# Nanobody design against leucyl/phenylalanyl-tRNA--protein transferase

The target was leucyl/phenylalanyl-tRNA--protein transferase from Candidatus Marinarcus aquaticus, or possibly one domain of it. The site spanned several helices, strands and loops and was rich in aromatic and aliphatic side chains. All structures and binding outcomes described here were computed, and none was measured.

Target sequence: MQFEYALLDFKELHVSKKVQSLLDKHTFTLVKNERFEEVIQQINGYHKDSWLLPQYTQILKTLFKTPSRDFELCSFELIEKKSNQLIAGELGYCIGKTYTSLTGFFKKEAQYNNCGKLQLVMLAHYLEQHDFDLWNLGHACMSYKIDLGAKVYQREAFLKRWFKAII

Starting nanobody (VHH): EVQLVESGGGLVQAGGSLRLSCAASGFLDINDLLTWYRQAPGKEREWVAAILNNGKTVYADSVKGRFTISRDNSKNTVYLQMNSLKPEDTAVYYCNVLRFDGGPDTEPYWGQGTQVTVSS

Folding the sequences together gives this model.
Amino acid sequence: MQFEYALLDFKELHVSKKVQSLLDKHTFTLVKNERFEEVIQQINGYHKDSWLLPQYTQILKTLFKTPSRDFELCSFELIEKKSNQLIAGELGYCIGKTYTSLTGFFKKEAQYNNCGKLQLVMLAHYLEQHDFDLWNLGHACMSYKIDLGAKVYQREAFLKRWFKAII
Amino acid sequence: EVQLVESGGGLVQAGGSLRLSCAASGFLDINDLLTWYRQAPGKEREWVAAILNNGKTVYADSVKGRFTISRDNSKNTVYLQMNSLKPEDTAVYYCNVLRFDGGPDTEPYWGQGTQVTVSS
Repeated sequence: MQFEYALLDFKELHVSKKVQSLLDKHTFTLVKNERFEEVIQQINGYHKDSWLLPQYTQILKTLFKTPSRDFELCSFELIEKKSNQLIAGELGYCIGKTYTSLTGFFKKEAQYNNCGKLQLVMLAHYLEQHDFDLWNLGHACMSYKIDLGAKVYQREAFLKRWFKAII
Repeated sequence: EVQLVESGGGLVQAGGSLRLSCAASGFLDINDLLTWYRQAPGKEREWVAAILNNGKTVYADSVKGRFTISRDNSKNTVYLQMNSLKPEDTAVYYCNVLRFDGGPDTEPYWGQGTQVTVSS
């Protein structure tokens, strides 16, 4: 069985008209590592039978508090400026010039339509600005990854790129 | 699905060593987070060690310097070398694999555990 991976090359990022409109309004900001505990709480409320049980959160909290040049656990937070509310976010990690998404959430209320995609687009801009080589979105089973501009890589091609980028 | 089988537990005297193995049936992916946990009688399950997909290892303070986690992807196996064992290390040791696939329903795979008993 051959695994497939969704990788985003930042020059191939697709920004829909609706997401571009949200960007142009400057209503939201993306921040890094500012609300780690709240992101965990929101992910647990977002996913049925969340895997972020206390035994895993111990590992994640330890990794978050002990970043290194070779590894950094991150949280990213999409914040609505006026309300200071956390609207969307995710956990991920950096190894070398790679970023790998772990899990995330977004508010489903109608007033926050497209904010999940907005968070991903703003994260793509952040990663490109910080000279990351690739964004590993994981398995290619979800259409939003392709809509964002990610391409499916077979395992051998993925590993060649990934190992080069983590040096 | 991935099935995990721990082995290598047993009875050992304090100061001794044991090497635990966790064999996976199925494929261990580069994105899998591999960990060892333990649960002593009457206590909560606690994290012992983790190995990241770049080979970096992280340890709980209680085992630093005594325990070493490693993985061998060619054998689909994770190891825990335990040296200078103490009676406090007595527990059932569990292997865990968390597959990060970016899905909302990511679920960990647990082994059934192997007993380690350290006598004084």

Both chains were numbered sequentially, with no antibody numbering scheme. Each variant carried one nanobody mutation and was compared with the parent, the best design up to that point.

## 1. L to R at position 52

In the starting nanobody, L52 of CDR2 rested against target L63 and F71. With arginine there, predicted affinity decreased, and the mutation was dropped.

The variant could not be placed on the target with confidence, so its contacts were unknown. A charged side chain probably suited this hydrophobic patch poorly.

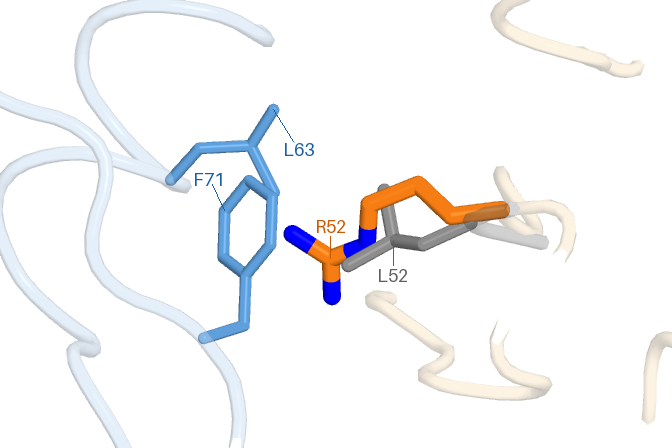
L to R at position 52 beside target L63 and F71, with the old side chain in gray, the new one in orange and target residues in blue. The close-ups each come from a single predicted structure, whose polar contacts are dashed; the description keeps to bonds found in a majority of the models.

## 2. N to W at position 31

N31 of CDR1 formed a hydrogen bond with target N136. The tryptophan variant was predicted to bind about as tightly as the parent and was not kept.

The indole lay against target Y5, F158, L159 and W162, and binder V58 reached target T62. However, CDR2 lost its contacts with target Y93 and I95, along with the one between binder L52 and target L63. The gains and losses may have cancelled.

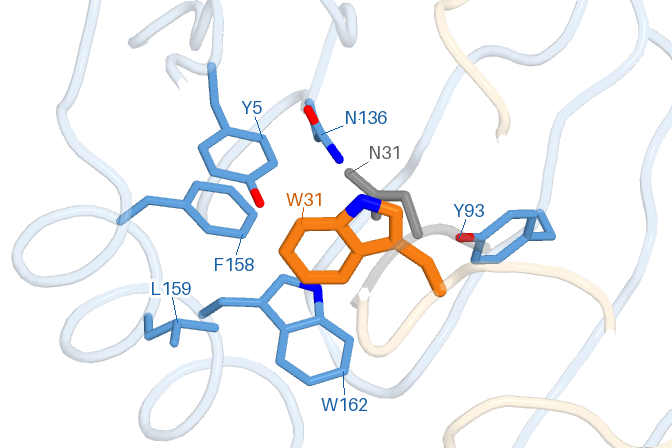
N to W at position 31, with target Y5, Y93, N136, F158, L159 and W162.

## 3. G to E at position 102

G102 of CDR3 only grazed target L102 and K145. Glutamate left predicted affinity essentially unchanged, and the parent stood.

The new side chain brushed target L102 and M142 and formed no salt bridge. It appeared to be tolerated without finding a useful partner.

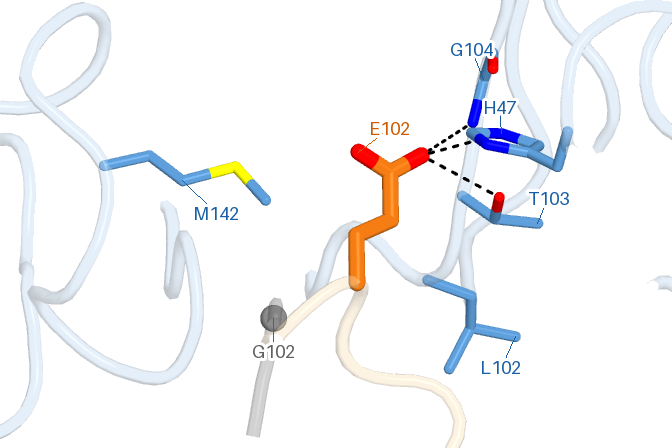
G to E at position 102, with the old binder overlaid on the new pose and target H47, L102, T103, G104 and M142 shown.

## 4. T to A at position 106

T106 of CDR3 made only marginal contact with target W51. Predicted affinity increased with alanine, and this variant became the parent.

A106 settled against the W51 ring. Removing threonine's branch and hydroxyl probably let the loop approach the aromatic surface more closely.

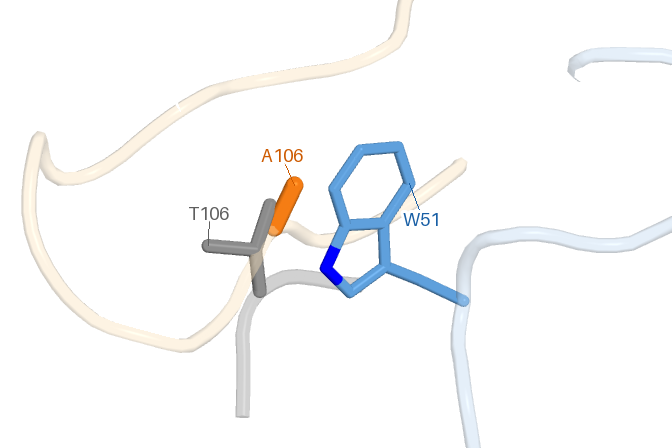
T to A at position 106, with target W51.

## 5. L to N at position 28

L28 of CDR1 lightly touched target R155. The asparagine variant was predicted to bind more weakly and was set aside.

N28 formed a hydrogen bond with target Y5, but binder D29 lost its own bond to that tyrosine, and binder F27 came away from target M1. The new bond seemed to be a poor trade for the neighbours' contacts.

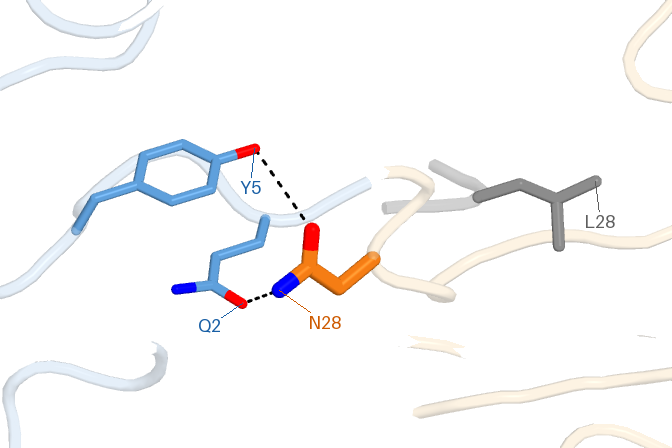
L to N at position 28, with the old binder overlaid on the new pose and target Q2 and Y5 shown.

## 6. L to R at position 28

The parent still had L28, in slight contact with target R155. Arginine caused a large decrease in predicted affinity, so leucine stayed.

R28 merely skimmed target M1. Binder F27 again lost target M1, and binder D29 its bond to target Y5, this time with no replacement. That uncompensated loss, perhaps with a positive charge near target R155, could explain the steeper drop.

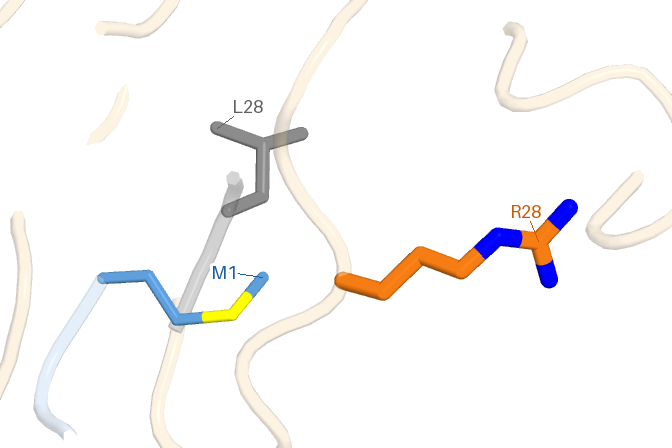
L to R at position 28, with target M1.

## 7. N to S at position 31

In the current parent, N31 was hydrogen-bonded to target Y93. Predicted affinity decreased when serine replaced it, and the parent was retained.

S31 sat loosely among target Y5, Y93, T100 and N136, probably too short to keep the bond. Binder L52 also lost target L63, and a new hydrogen bond from binder D105 to target H47 apparently did not compensate.

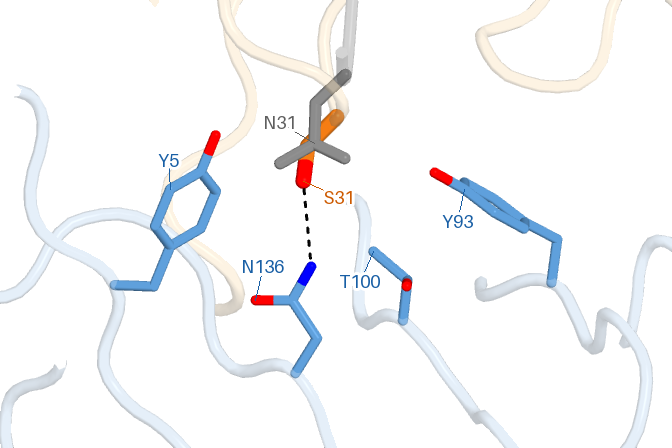
N to S at position 31, with target Y5, Y93, T100 and N136.

## 8. N to W at position 31

Tryptophan was tried again, now in the A106 background, where N31 bonded to target Y93. This variant was predicted to bind more weakly than its parent and was discarded.

W31 contacted target Y5, F158 and W162, while binder I30 lost target L159 and binder N53 lost its bond to target Y93. Unlike in variant 2, the replaced asparagine had itself been bonded to Y93, which may explain why the same mutation cost more here.

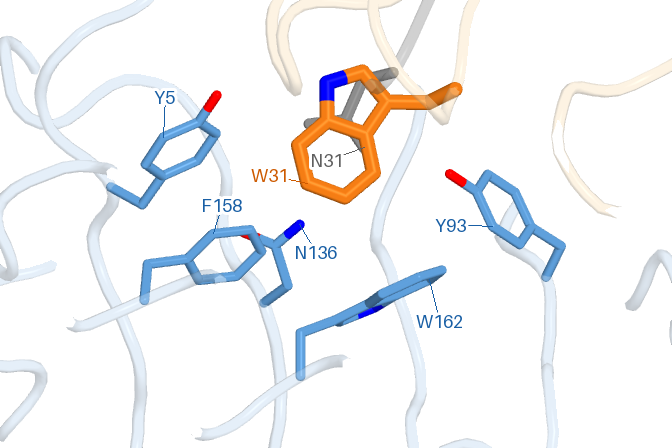
N to W at position 31, with target Y5, Y93, N136, F158 and W162.

## 9. N to K at position 53

N53 of CDR2 lay against target Y93 and formed a hydrogen bond with it. Lysine decreased predicted affinity and was not carried forward.

K53 gave up both interactions and brought its positive charge close to target R155, where repulsion was likely. Binder I30, L52 and N54 also lost contacts, although binder P104 gained one with target Y46.

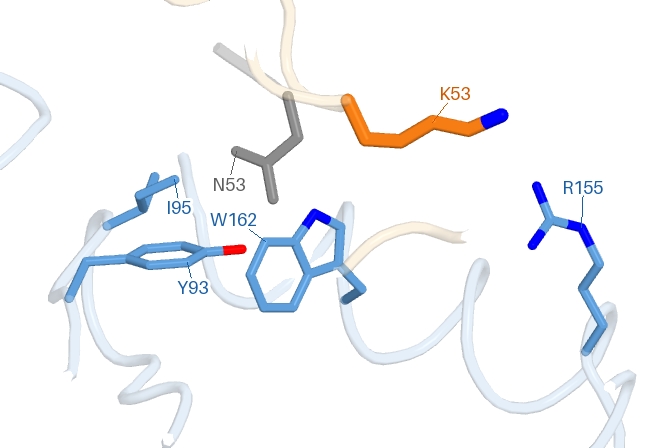
N to K at position 53, with target Y93, I95, R155 and W162.

## 10. P to E at position 108

P108 of CDR3 leaned on target Y56. The glutamate variant was predicted to bind more tightly and took over as the parent.

E108 kept the contact with the tyrosine and added a hydrogen bond, which proline's side chain cannot form. This probably outweighed the lost contact between binder I30 and target L159.

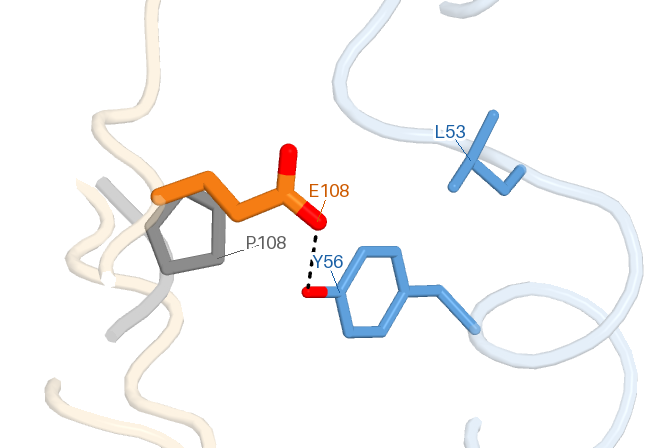
P to E at position 108, with target L53 and Y56.

## 11. L to N at position 28

Asparagine was revisited in the parent carrying A106 and E108, where L28 still just reached target R155. Predicted affinity held roughly steady, and the mutation was not adopted.

N28 lay against target Y5 and bonded to it. Unlike in variant 5, binder D29 kept its own bond to Y5. The outcomes at position 28 thus seemed to depend on whether the neighbouring contacts survived.

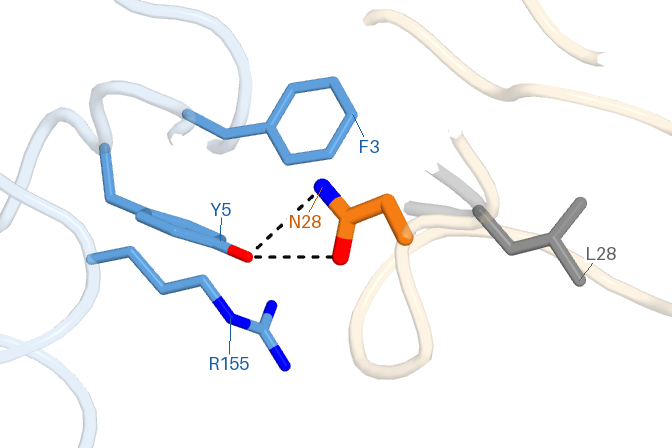
L to N at position 28, with target F3, Y5 and R155.

## 12. D to N at position 29

D29 of CDR1 nestled against target F3, Y5 and H139 and formed hydrogen bonds with the latter two. With asparagine, predicted affinity decreased sharply, and the parent was unchanged.

N29 retained only a faint contact with target Y5, although binder N31 gained a bond to target N136 and binder E108 reached target L52. Because aspartate and asparagine are nearly the same size, the loss probably reflected the carboxylate's charge and its ability to accept hydrogen bonds through both oxygens.

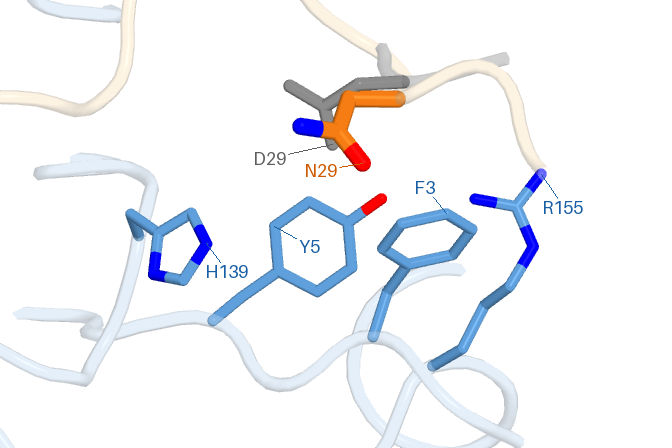
D to N at position 29, with target F3, Y5, H139 and R155.

## 13. E to V at position 107

E107 of CDR3 had no persistent contact with the target. Valine increased predicted affinity, making this variant the new parent.

V107 had no persistent contact either. Elsewhere, binder L52 gained target Y93, and binder D101 lost a backbone hydrogen bond with target H139. These contacts did not clearly explain the gain, which may have come indirectly from the loop's shape or charge.

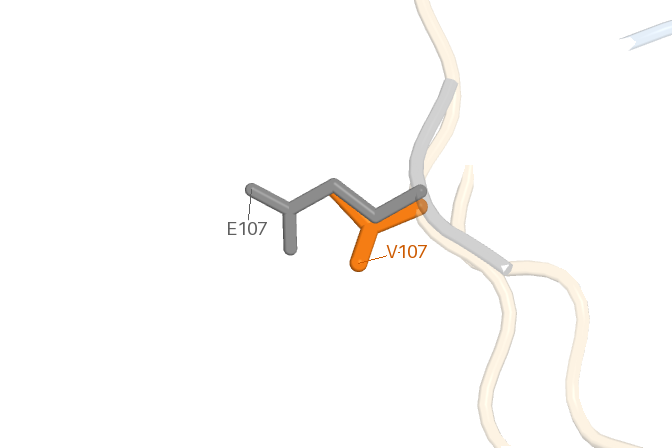
E to V at position 107, with no target residue close enough to be drawn.

## 14. A to L at position 50

A50 of CDR2 sat snugly against target I59. The leucine variant was predicted to bind more weakly, so alanine remained.

Despite its size, L50 hardly met I59. Binder W47, L52 and K56 lost contacts with target Q55, Y93 and L63, respectively, while binder D29, N31 and Y37 gained polar interactions. The rearrangement suggested that leucine did not fit the space and shifted the nanobody.

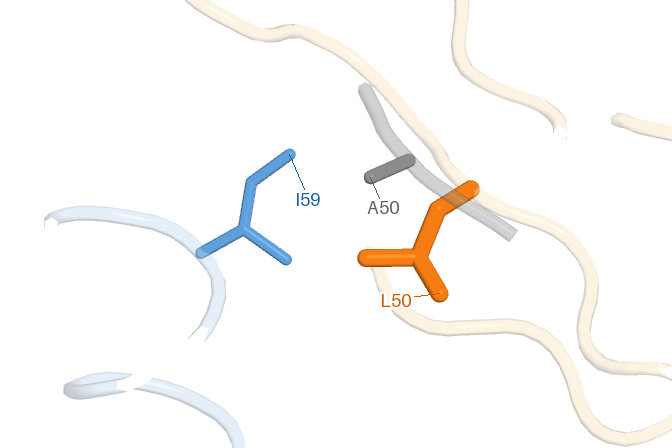
A to L at position 50, with target I59.

## 15. G to I at position 55

G55 of CDR2 made no lasting contact with the target. With isoleucine, the nanobody was predicted to bind more tightly, and the mutation was carried forward.

I55 rested on target I95, probably covering hydrophobic surface that glycine could not reach. Binder D101 also gained target M142, while binder D29 lost its bond to target H139.

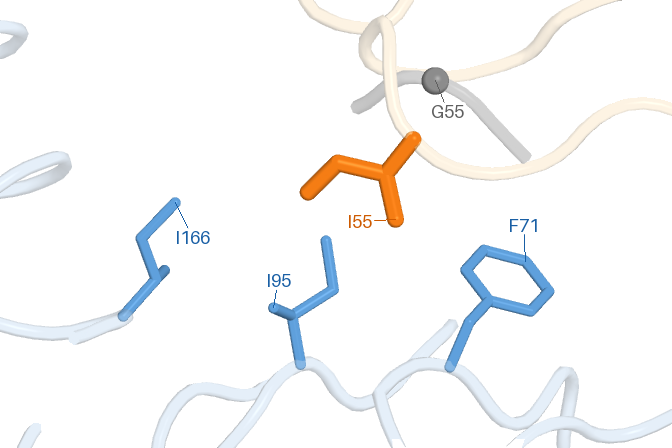
G to I at position 55, with target F71, I95 and I166.

## 16. N to W at position 96

N96 of CDR3 touched target Y56 and was hydrogen-bonded to it. Predicted affinity decreased with tryptophan, and the parent was kept.

W96 preserved both interactions and reached target L53, and binder P104 gained a backbone bond to target H47. However, binder I30, W47 and D101 lost contacts with target F163, Q55 and M142, respectively. The bulky ring may have fitted locally at the expense of the wider interface.

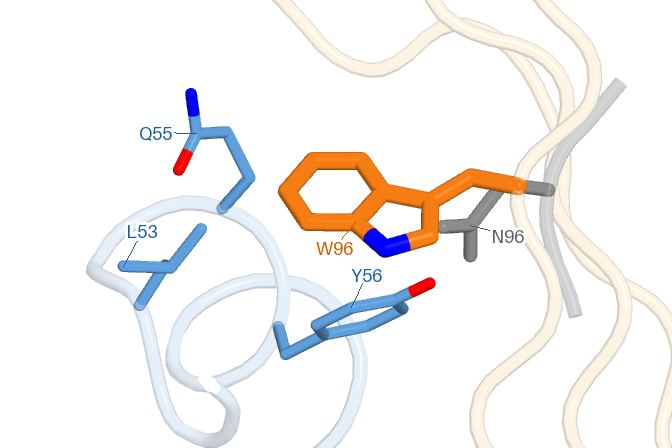
N to W at position 96, with target L53, Q55 and Y56.

## The final design

The best design was variant 15, which combined T to A at position 106, P to E at position 108, E to V at position 107 and G to I at position 55. It was predicted to bind far more tightly than the starting nanobody, and its interface was modelled with confidence.

Final nanobody: EVQLVESGGGLVQAGGSLRLSCAASGFLDINDLLTWYRQAPGKEREWVAAILNNIKTVYADSVKGRFTISRDNSKNTVYLQMNSLKPEDTAVYYCNVLRFDGGPDAVEYWGQGTQVTVSS

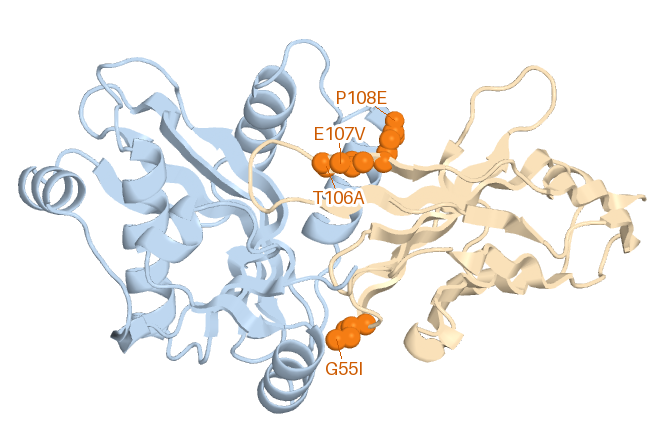
The whole final complex, with the target in pale blue, the binder in pale orange and the side chains that differ from the start as orange spheres.

## What the predictions favored

In CDR1, the predictions favored aspartate at position 29 against target F3 and Y5, and asparagine at 31 to bond with target Y93. In CDR2, they favored hydrophobic side chains at 52 and 55 against target F71, Y93 and I95, asparagine at 53 for target Y93, and a small residue at 50 beside target I59.

In CDR3, target W51 was best met by alanine at 106, and target Y56 by asparagine at 96 and glutamate at 108, each offering both packing and a hydrogen bond. Valine was favored over glutamate at 107, for unclear reasons. Binder F27, I30, W47, L98 and F100 also supplied hydrophobic contacts, but were never varied.

The predictions argued against positive charge at positions 28, 52 and 53, loss of the carboxylate at 29, serine at 31, and extra bulk at 31, 50 or 96. New contacts tended not to help when they displaced established ones, especially the hydrogen bonds to target Y5 and Y93.